# Reading a two-helix binder against a TlpA family reductase

Target, a TlpA family protein disulfide reductase from a Planctomycetales bacterium (possibly one domain of it): MPRVRLAHFLLLLVAIAVGCGRSEPPTVPLPLGSVLPPLSAQGWINGPPPEASDLRERAVVIVAWAYWCAPCLQEMPQLVNIQQELSELPVQFIALTAVEEDGLEETRLQLVRHQVTWPNGYGAASSLKQLGISAIPALMVFDRQGRLTWQGEYAQDLAEAIQAAMAE

Starting binder, a 72-residue minibinder: MTPEEKRERREEILETLELFAWSLDANAKWFAEKEEKGEMDDPDVKFTAAHVRRNMQETIEEAQELIEELKQ

Co-folded model of the target and the binder:
Amino acid sequence: MPRVRLAHFLLLLVAIAVGCGRSEPPTVPLPLGSVLPPLSAQGWINGPPPEASDLRERAVVIVAWAYWCAPCLQEMPQLVNIQQELSELPVQFIALTAVEEDGLEETRLQLVRHQVTWPNGYGAASSLKQLGISAIPALMVFDRQGRLTWQGEYAQDLAEAIQAAMAE
Amino acid sequence: MTPEEKRERREEILETLELFAWSLDANAKWFAEKEEKGEMDDPDVKFTAAHVRRNMQETIEEAQELIEELKQ
Repeated sequence: MPRVRLAHFLLLLVAIAVGCGRSEPPTVPLPLGSVLPPLSAQGWINGPPPEASDLRERAVVIVAWAYWCAPCLQEMPQLVNIQQELSELPVQFIALTAVEEDGLEETRLQLVRHQVTWPNGYGAASSLKQLGISAIPALMVFDRQGRLTWQGEYAQDLAEAIQAAMAE
Repeated sequence: MTPEEKRERREEILETLELFAWSLDANAKWFAEKEEKGEMDDPDVKFTAAHVRRNMQETIEEAQELIEELKQ
């Protein structure tokens, strides 16, 4: 009976989709110009991010991901390359995952494997919800005044978006 | 496509499918752990579960497309 796992999981998805309406409203995308909200997480890997006063005058890149997200992992080398190419500029990457402490070992392993050095908040479902993130991977760029200037799913345009945000 | 380009594309697809299989297994294990701990009613777990379900559906759909490409 080892093959029942995938079928059982798919049946669980159907059961939830058929339930008595939606208990939670759909996540609303964050409008451009929105102010970066305070970020909360159960804990932080690679240290906590700089405090809000220290983020002033920096572009902020929010990376929403999870260790089990294949497209997130496929994108990680490009994110690391972009961060390294822009390392002399006032840019702060901050990653958020809804994965909680019980997935911390897997989360750490992926960060080490990909040589990710920026702060990663885990157990950050409330922050992801406040950012209007309804799917991962997700990327958001906030300018030096803390306003959202760009969001996307893929890193293809990220470097240009960061540079534009820094010019603000 | 040249024979070498076709070979390289097939290798890329196989590596991607291996990652997809790993990802789906990790998702299934995540659900099993949350069910075992009795945490499926926690609002933050419900939020994460919605993302996990969406990721699994999209991963399966993309895997099916890649498998069809391999058959060509």

TlpA-like proteins have a thioredoxin-like fold and handle thiols and disulfides. The site studied here surrounds the target's W68-C69-A70-P71-C72 stretch. It offers nonpolar and aromatic surface at Y67, W68, A70 and L73, an acidic edge at E100 and D102, a mostly nonpolar patch at A98, A125 and L128 with K129 beside it, and a loop running from I133 to I136. The binder lays two helices across it. Helix 1 faces A70, W68 and the acidic edge, while helix 2 faces the A125 patch, W68 and the loop.

The structures and the verdicts on binding below all come from computation, and nobody has measured them. Each variant is compared with the template, meaning the best design so far, and replaces it only when its predicted binding is stronger.

## The A125 patch and the acidic edge

Can you tell me whether predicted binding to the target gets worse or better with the F47V variant? In the template, F47 on helix 2 touches the target's A98, A125, L128 and K129.

Worse, most likely, so the template stays. The variant has no reliable predicted placement, so its contacts can't be read. Valine is smaller than phenylalanine and has no ring, and it probably covers less of this patch.

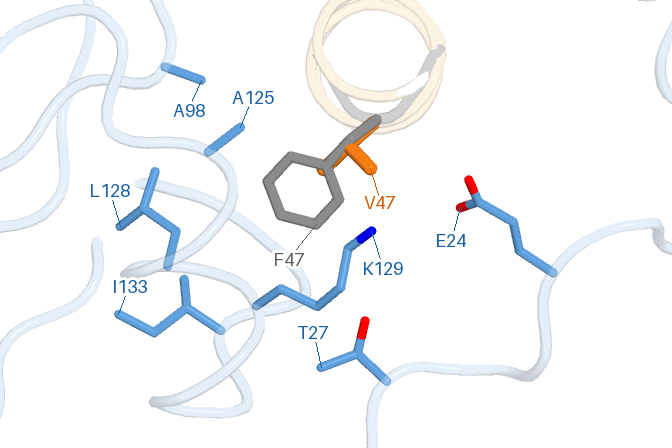
F47V at the target's A98, A125, L128 and K129, with the variant laid onto the earlier design's pose; the old side chain is gray, the new one orange and the target's residues blue. Throughout, dashed lines are the polar contacts of just the one model drawn; a bond that most other predictions lack is treated as absent in the text.

Could K34S strengthen the binder's predicted hold on the target? K34, on helix 1, forms salt bridges with the target's E100 and D102.

No, weaker binding is predicted, and the template is kept. Again the model gives no pose firm enough to show what S34 does. The likely reason is charge: serine is neutral and cannot pair with the two acids as lysine does.

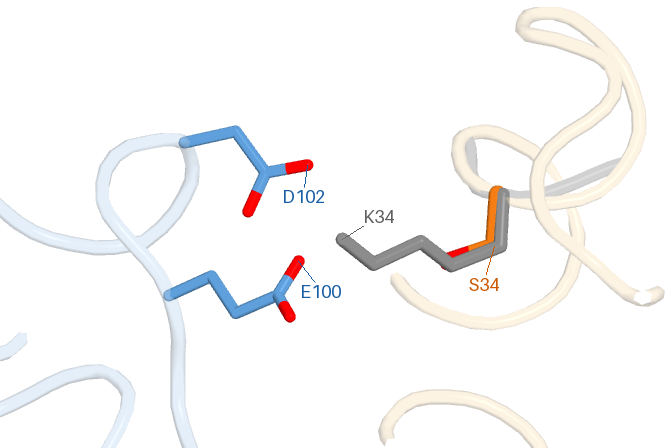
K34S beside the target's E100 and D102, with the variant laid onto the earlier design's pose.

Characterise the predicted binding outcome of E33R. E33 sits one residue before K34 on helix 1, with its negative charge near the target's D102, also negative.

Much improved binding is predicted, and E33R becomes the template. R33 now touches D102, its side chain hydrogen-bonds to that residue's backbone, and it forms a salt bridge with the target's E106. Replacing a repelling charge with an attracting one probably explains much of the gain.

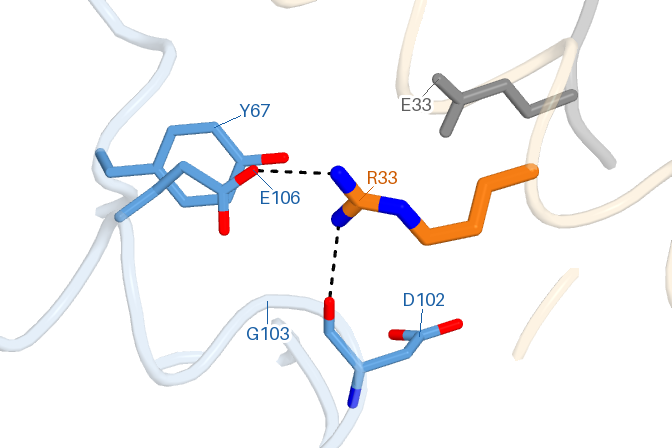
E33R near the target's D102, G103 and E106.

## The W68 backbone and the outer face of helix 2

Does predicted binding get worse or better with the S23M/T48V variant? On helix 1, the S23 side chain hydrogen-bonds to the backbone of the target's W68 and touches A70. On helix 2, T48 touches the target's A98.

Much worse, most likely, and the template is unchanged. No trustworthy pose comes out, and the two changes can't be told apart. One plausible factor is that methionine's side chain cannot replace serine's hydrogen bond.

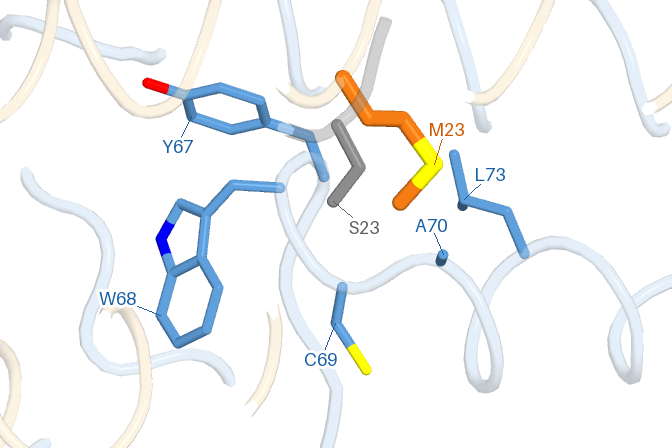
S23M among the target's W68, C69, A70 and L73.

Could K46R boost the binder's predicted affinity? K46, on helix 2, has no lasting contact with the target.

No, binding is predicted to stay about level, and K46 remains in the template. R46 touches the target's E24 but also brings its positive charge near the target's R22. Attraction to one and repulsion from the other may roughly cancel.

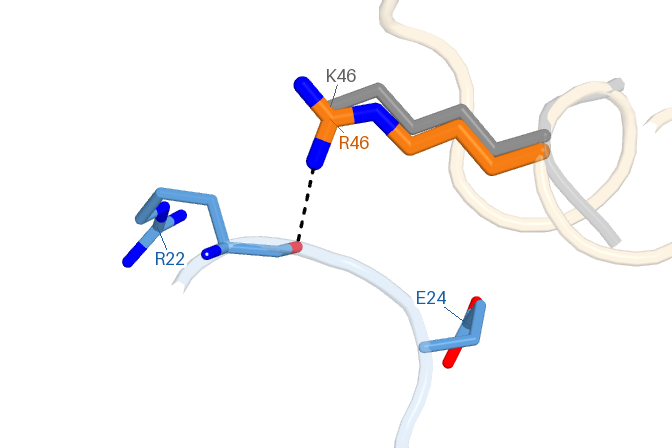
K46R near the target's R22 and E24.

Characterise the predicted binding outcome of D44Q/R54Y. At the start of helix 2, D44 touches the target's A125 and forms a salt bridge with K129, though it also lies near the like-charged E100. Further along, R54 has no steady contact.

Strongly impaired binding is predicted, so the template holds. Q44 still touches A125 but has no salt bridge to K129, and Y54 only grazes A135. Elsewhere, L19 gains L73 while H51 loses A135. The lost charge pair may contribute, but these contacts don't fully explain so large a drop, nor do they separate the two changes.

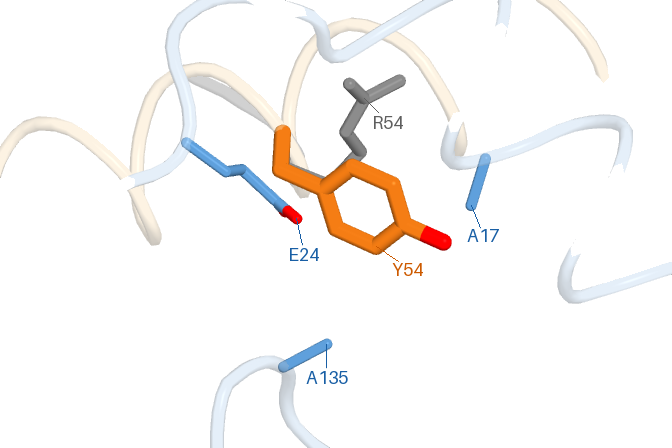
R54Y near the target's A17, E24 and A135, with the old binder laid onto the new pose.

Is the K34Y/E58R variant predicted to be a better or a worse binder? K34 has its salt bridges with the target's E100 and D102, while E58, on helix 2, has no steady contact.

Worse, most likely, and the template carries on. This comes despite several new contacts: Y34 hydrogen-bonds to D102, R58 forms a salt bridge with E153 and a hydrogen bond to Y154, H51 reaches I133, and the R54 side chain hydrogen-bonds to the S134 backbone. E39 also no longer sits close to the like-charged D102. Losing lysine's positive charge at the acidic edge may outweigh all this, though the pair was tested only together.

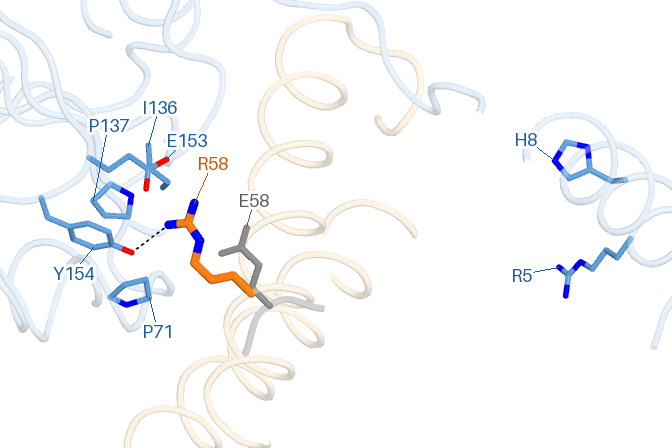
E58R near the target's E153 and Y154.

## Helix 1 over A70, and helix 2 beside W68

Could F20V tighten predicted binding? F20, on helix 1, rests against the target's A70.

No, a loss of binding is predicted, so F20 stays in the template. V20 has no steady contact with the target, although neighbouring L19 picks up L73. Valine is probably too small to cover A70 as the phenylalanine does.

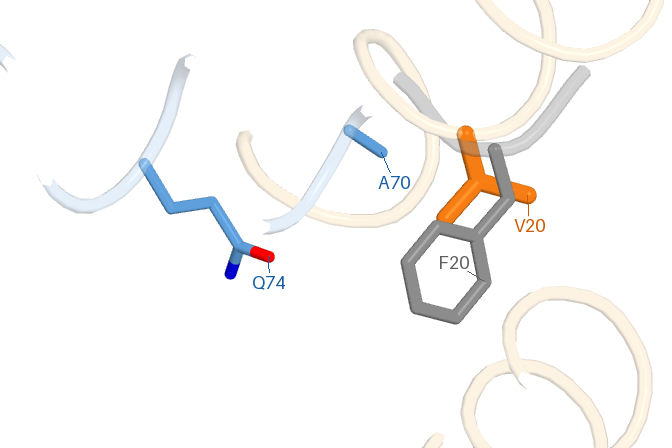
F20V near the target's A70 and Q74.

Characterise the predicted binding outcome of L19D/A26L. Both positions are on helix 1: L19 touches the target's A70 and Q74, and A26 touches Y67 and W68.

Severely impaired binding is predicted, and the template is retained. The variant's placement is too uncertain to read. Aspartate puts a negative charge where a nonpolar side chain met A70, which may be costly, but the larger leucine at 26 could also be to blame.

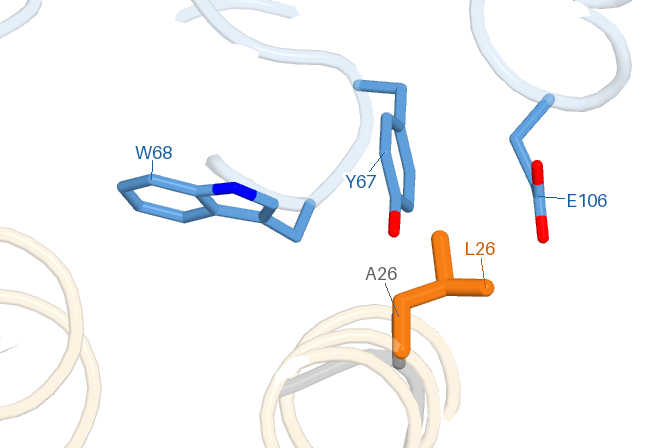
A26L near the target's Y67 and W68, with the variant laid onto the earlier design's pose.

Is predicted binding better or worse for the R54K/N55F variant? On helix 2, R54 has no steady contact in the template, and N55 touches the target's W68.

Far worse, most likely, and the template doesn't change. No dependable pose is available. Phenylalanine is much bulkier than asparagine and may fit poorly beside W68, but nothing here separates its effect from that of K54.

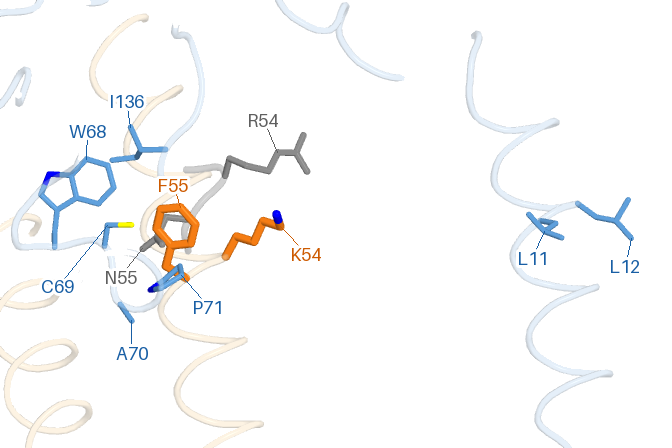
N55F and R54K near the target's W68, C69, P71 and I136.

## Around W68 and P71

Could N27I/E58F boost predicted binding to the target? N27, on helix 1, touches the target's W68, and E58, on helix 2, has no steady contact.

Yes, a gain is predicted, and this pair becomes part of the new template. I27 still touches W68, F58 now meets the target's P71, and N55 gains C69, while T48 loses A98. More nonpolar surface facing W68 and P71 is a likely reason, though the gain can't be assigned to either change alone.

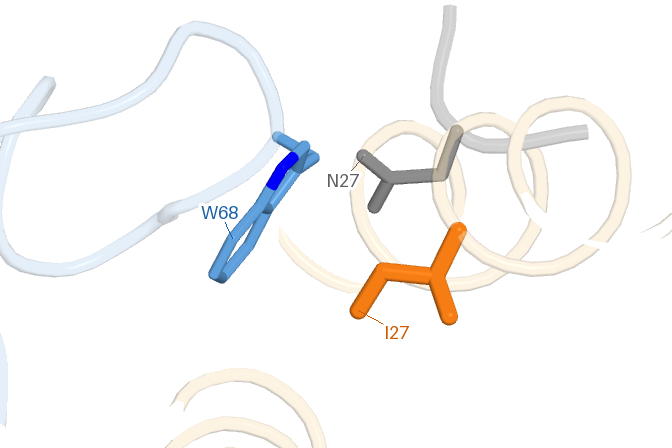
N27I against the target's W68.

Characterise the predicted binding outcome of W22F. W22, on helix 1, touches the target's Y67 and L73.

Roughly unchanged binding is predicted, so W22 stays. F22 keeps L73 but loses Y67. Phenylalanine is smaller but still aromatic and nonpolar, which is perhaps enough here.

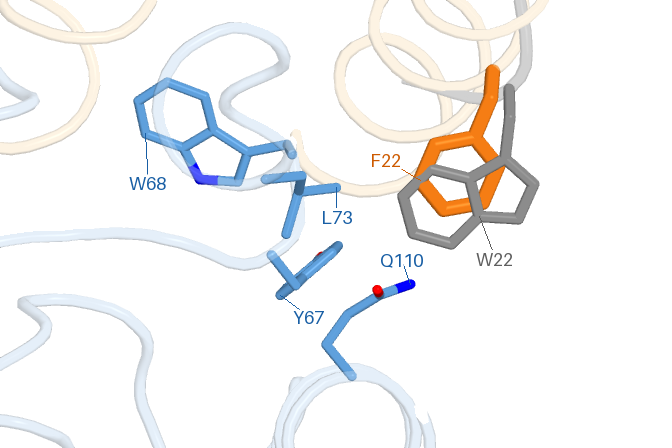
W22F near the target's Y67 and L73.

Better or worse: what is the S23L/L24Y variant predicted to do to binding? S23 has its side-chain hydrogen bond to the W68 backbone and its contact with A70. Next to it on helix 1, L24 touches the target's L10.

Much worse, most likely, and the template survives. The pose is too unsure to show the new contacts. Leucine's side chain cannot form the hydrogen bond, a plausible part of the loss, but L24Y may share the blame.

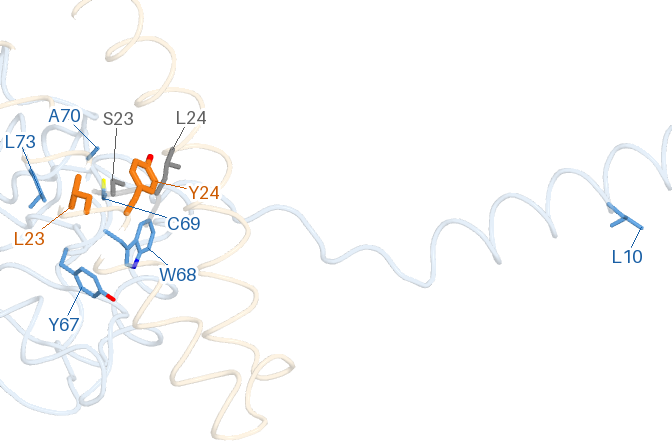
S23L and L24Y near the target's L10, W68 and A70.

Could V52A improve the binder's predicted grip? V52, on helix 2, touches the target's W68.

Yes, stronger binding is predicted, and V52A enters the template. A52 still touches W68, the binder's W30 now reaches W68 too, and T48 regains A98, while A26 loses Y67. The smaller side chain may leave room for W30 to come closer.

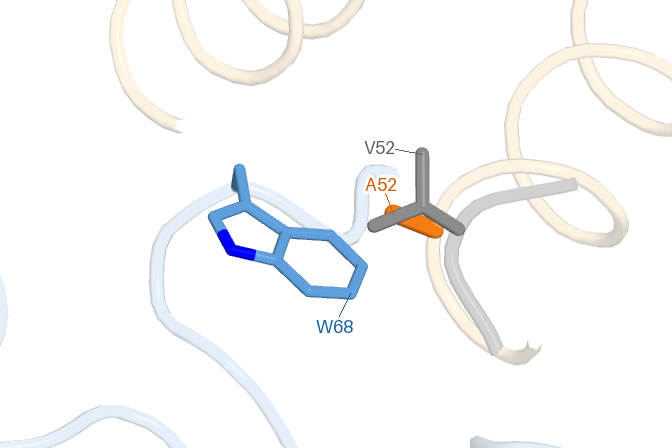
V52A beside the target's W68.

## S23, D44 and F20 revisited

Characterise the predicted binding outcome of S23N, a single change at the residue whose side chain hydrogen-bonds to the W68 backbone and which also touches A70.

Strongly impaired binding is predicted, so serine remains. N23 keeps A70 but not the hydrogen bond. W22 loses both Y67 and L73, while A26 gains Y67. Asparagine is polar too, so polarity alone doesn't seem to be enough; its larger size may disturb the fit.

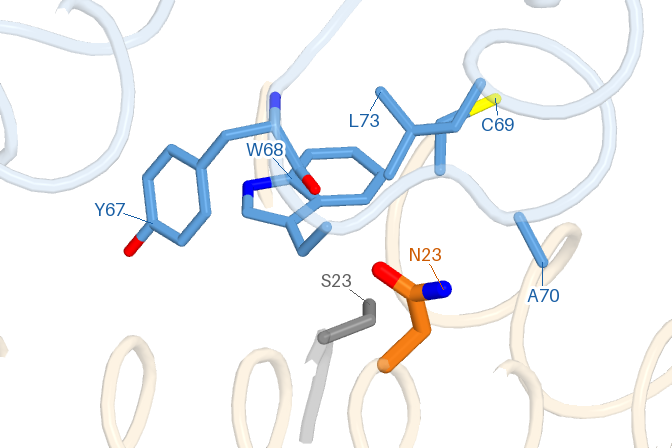
S23N near the target's Y67, W68, A70 and L73.

Is predicted binding better or worse with the D44I/R54T variant? D44 touches A125 and pairs with K129, with E100's like charge nearby. In this template, the R54 side chain hydrogen-bonds to the backbone of the target's S134.

Worse, most likely, and both original residues stay. I44 keeps only A125, and T54 has no steady contact. The lost polar links probably matter, though their shares can't be separated.

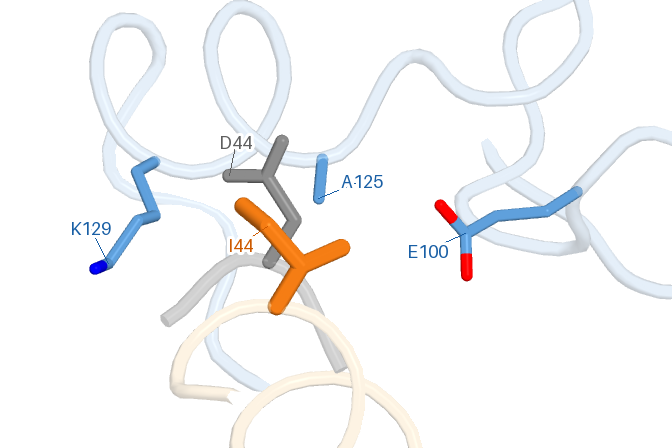
D44I near the target's E100, A125 and K129.

Could S23Y raise predicted affinity, given what S23 does at W68 and A70?

No, a large loss of binding is predicted, and the template stands. Y23 touches A70 and L73 but has no hydrogen bond to W68. L19 loses A70 and Q74, and W22 loses Y67. The bulky ring probably crowds out its neighbours.

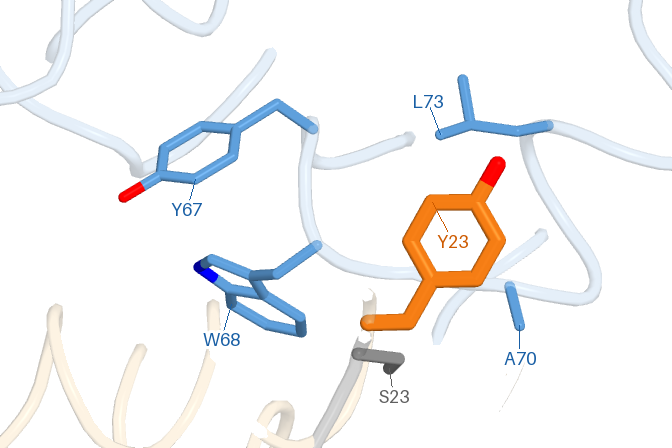
S23Y near the target's W68, A70 and L73, with the old binder laid onto the new pose.

Characterise the predicted binding outcome of F20E, which replaces the phenylalanine resting on the target's A70.

About the same binding is predicted, so F20 is kept. E20 only skims A70, and H51 loses I136, but the binder's T16 gains a hydrogen bond to the target's Q74. That bond, absent with F20V, may make up for the lost contact.

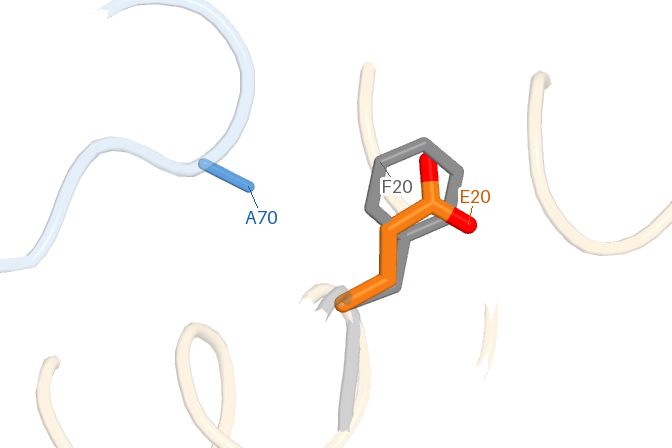
F20E near the target's A70, with the old binder laid onto the new pose.

## The finished interface

The best design is therefore the one reached with V52A. It carries E33R, N27I, E58F and V52A, and its predicted binding is far stronger than that of the starting binder.

Final binder: MTPEEKRERREEILETLELFAWSLDAIAKWFARKEEKGEMDDPDVKFTAAHARRNMQFTIEEAQELIEELKQ

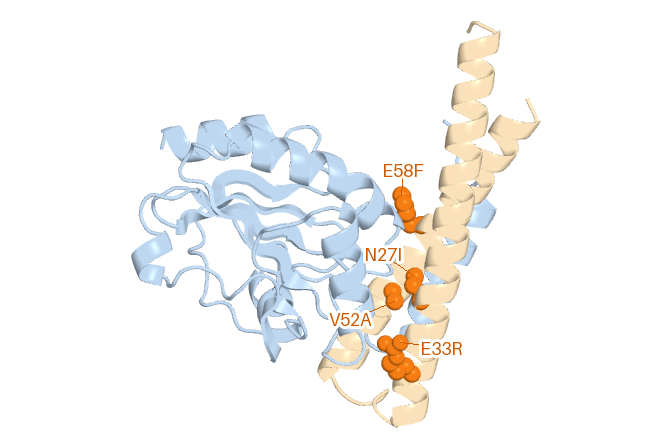
The whole final complex, with the target pale blue, the binder pale orange, and the side chains that differ from the start shown as orange spheres.

## What this target wants from a binder

The predictions favor positive charge along the acidic edge. Arginine at 33 answers D102 and E106, and lysine at 34 answers E100 and D102. Avoid a negative residue at 33 or a neutral one at 34, though one of the two neutral residues tried at 34 came with a second change.

They favor a small serine at 23. Asparagine and tyrosine are each predicted to fail alone, and methionine and leucine in pairs; no variant with a readable pose keeps the hydrogen bond to the W68 backbone.

Around W68, alanine at 52 is favored over valine. Isoleucine at 27 and phenylalanine at 58 look helpful together, but their separate worth is unknown. On the A125 patch, a large aromatic at 47 is preferred to valine.

Some positions are more forgiving. Tryptophan and phenylalanine look equal at 22, as do lysine and arginine at 46. At 20, glutamate matches phenylalanine, but valine does not.

Keeping D44, R54, L19 and N55 is the cautious choice, since their replacements were predicted to weaken binding, but always alongside another change.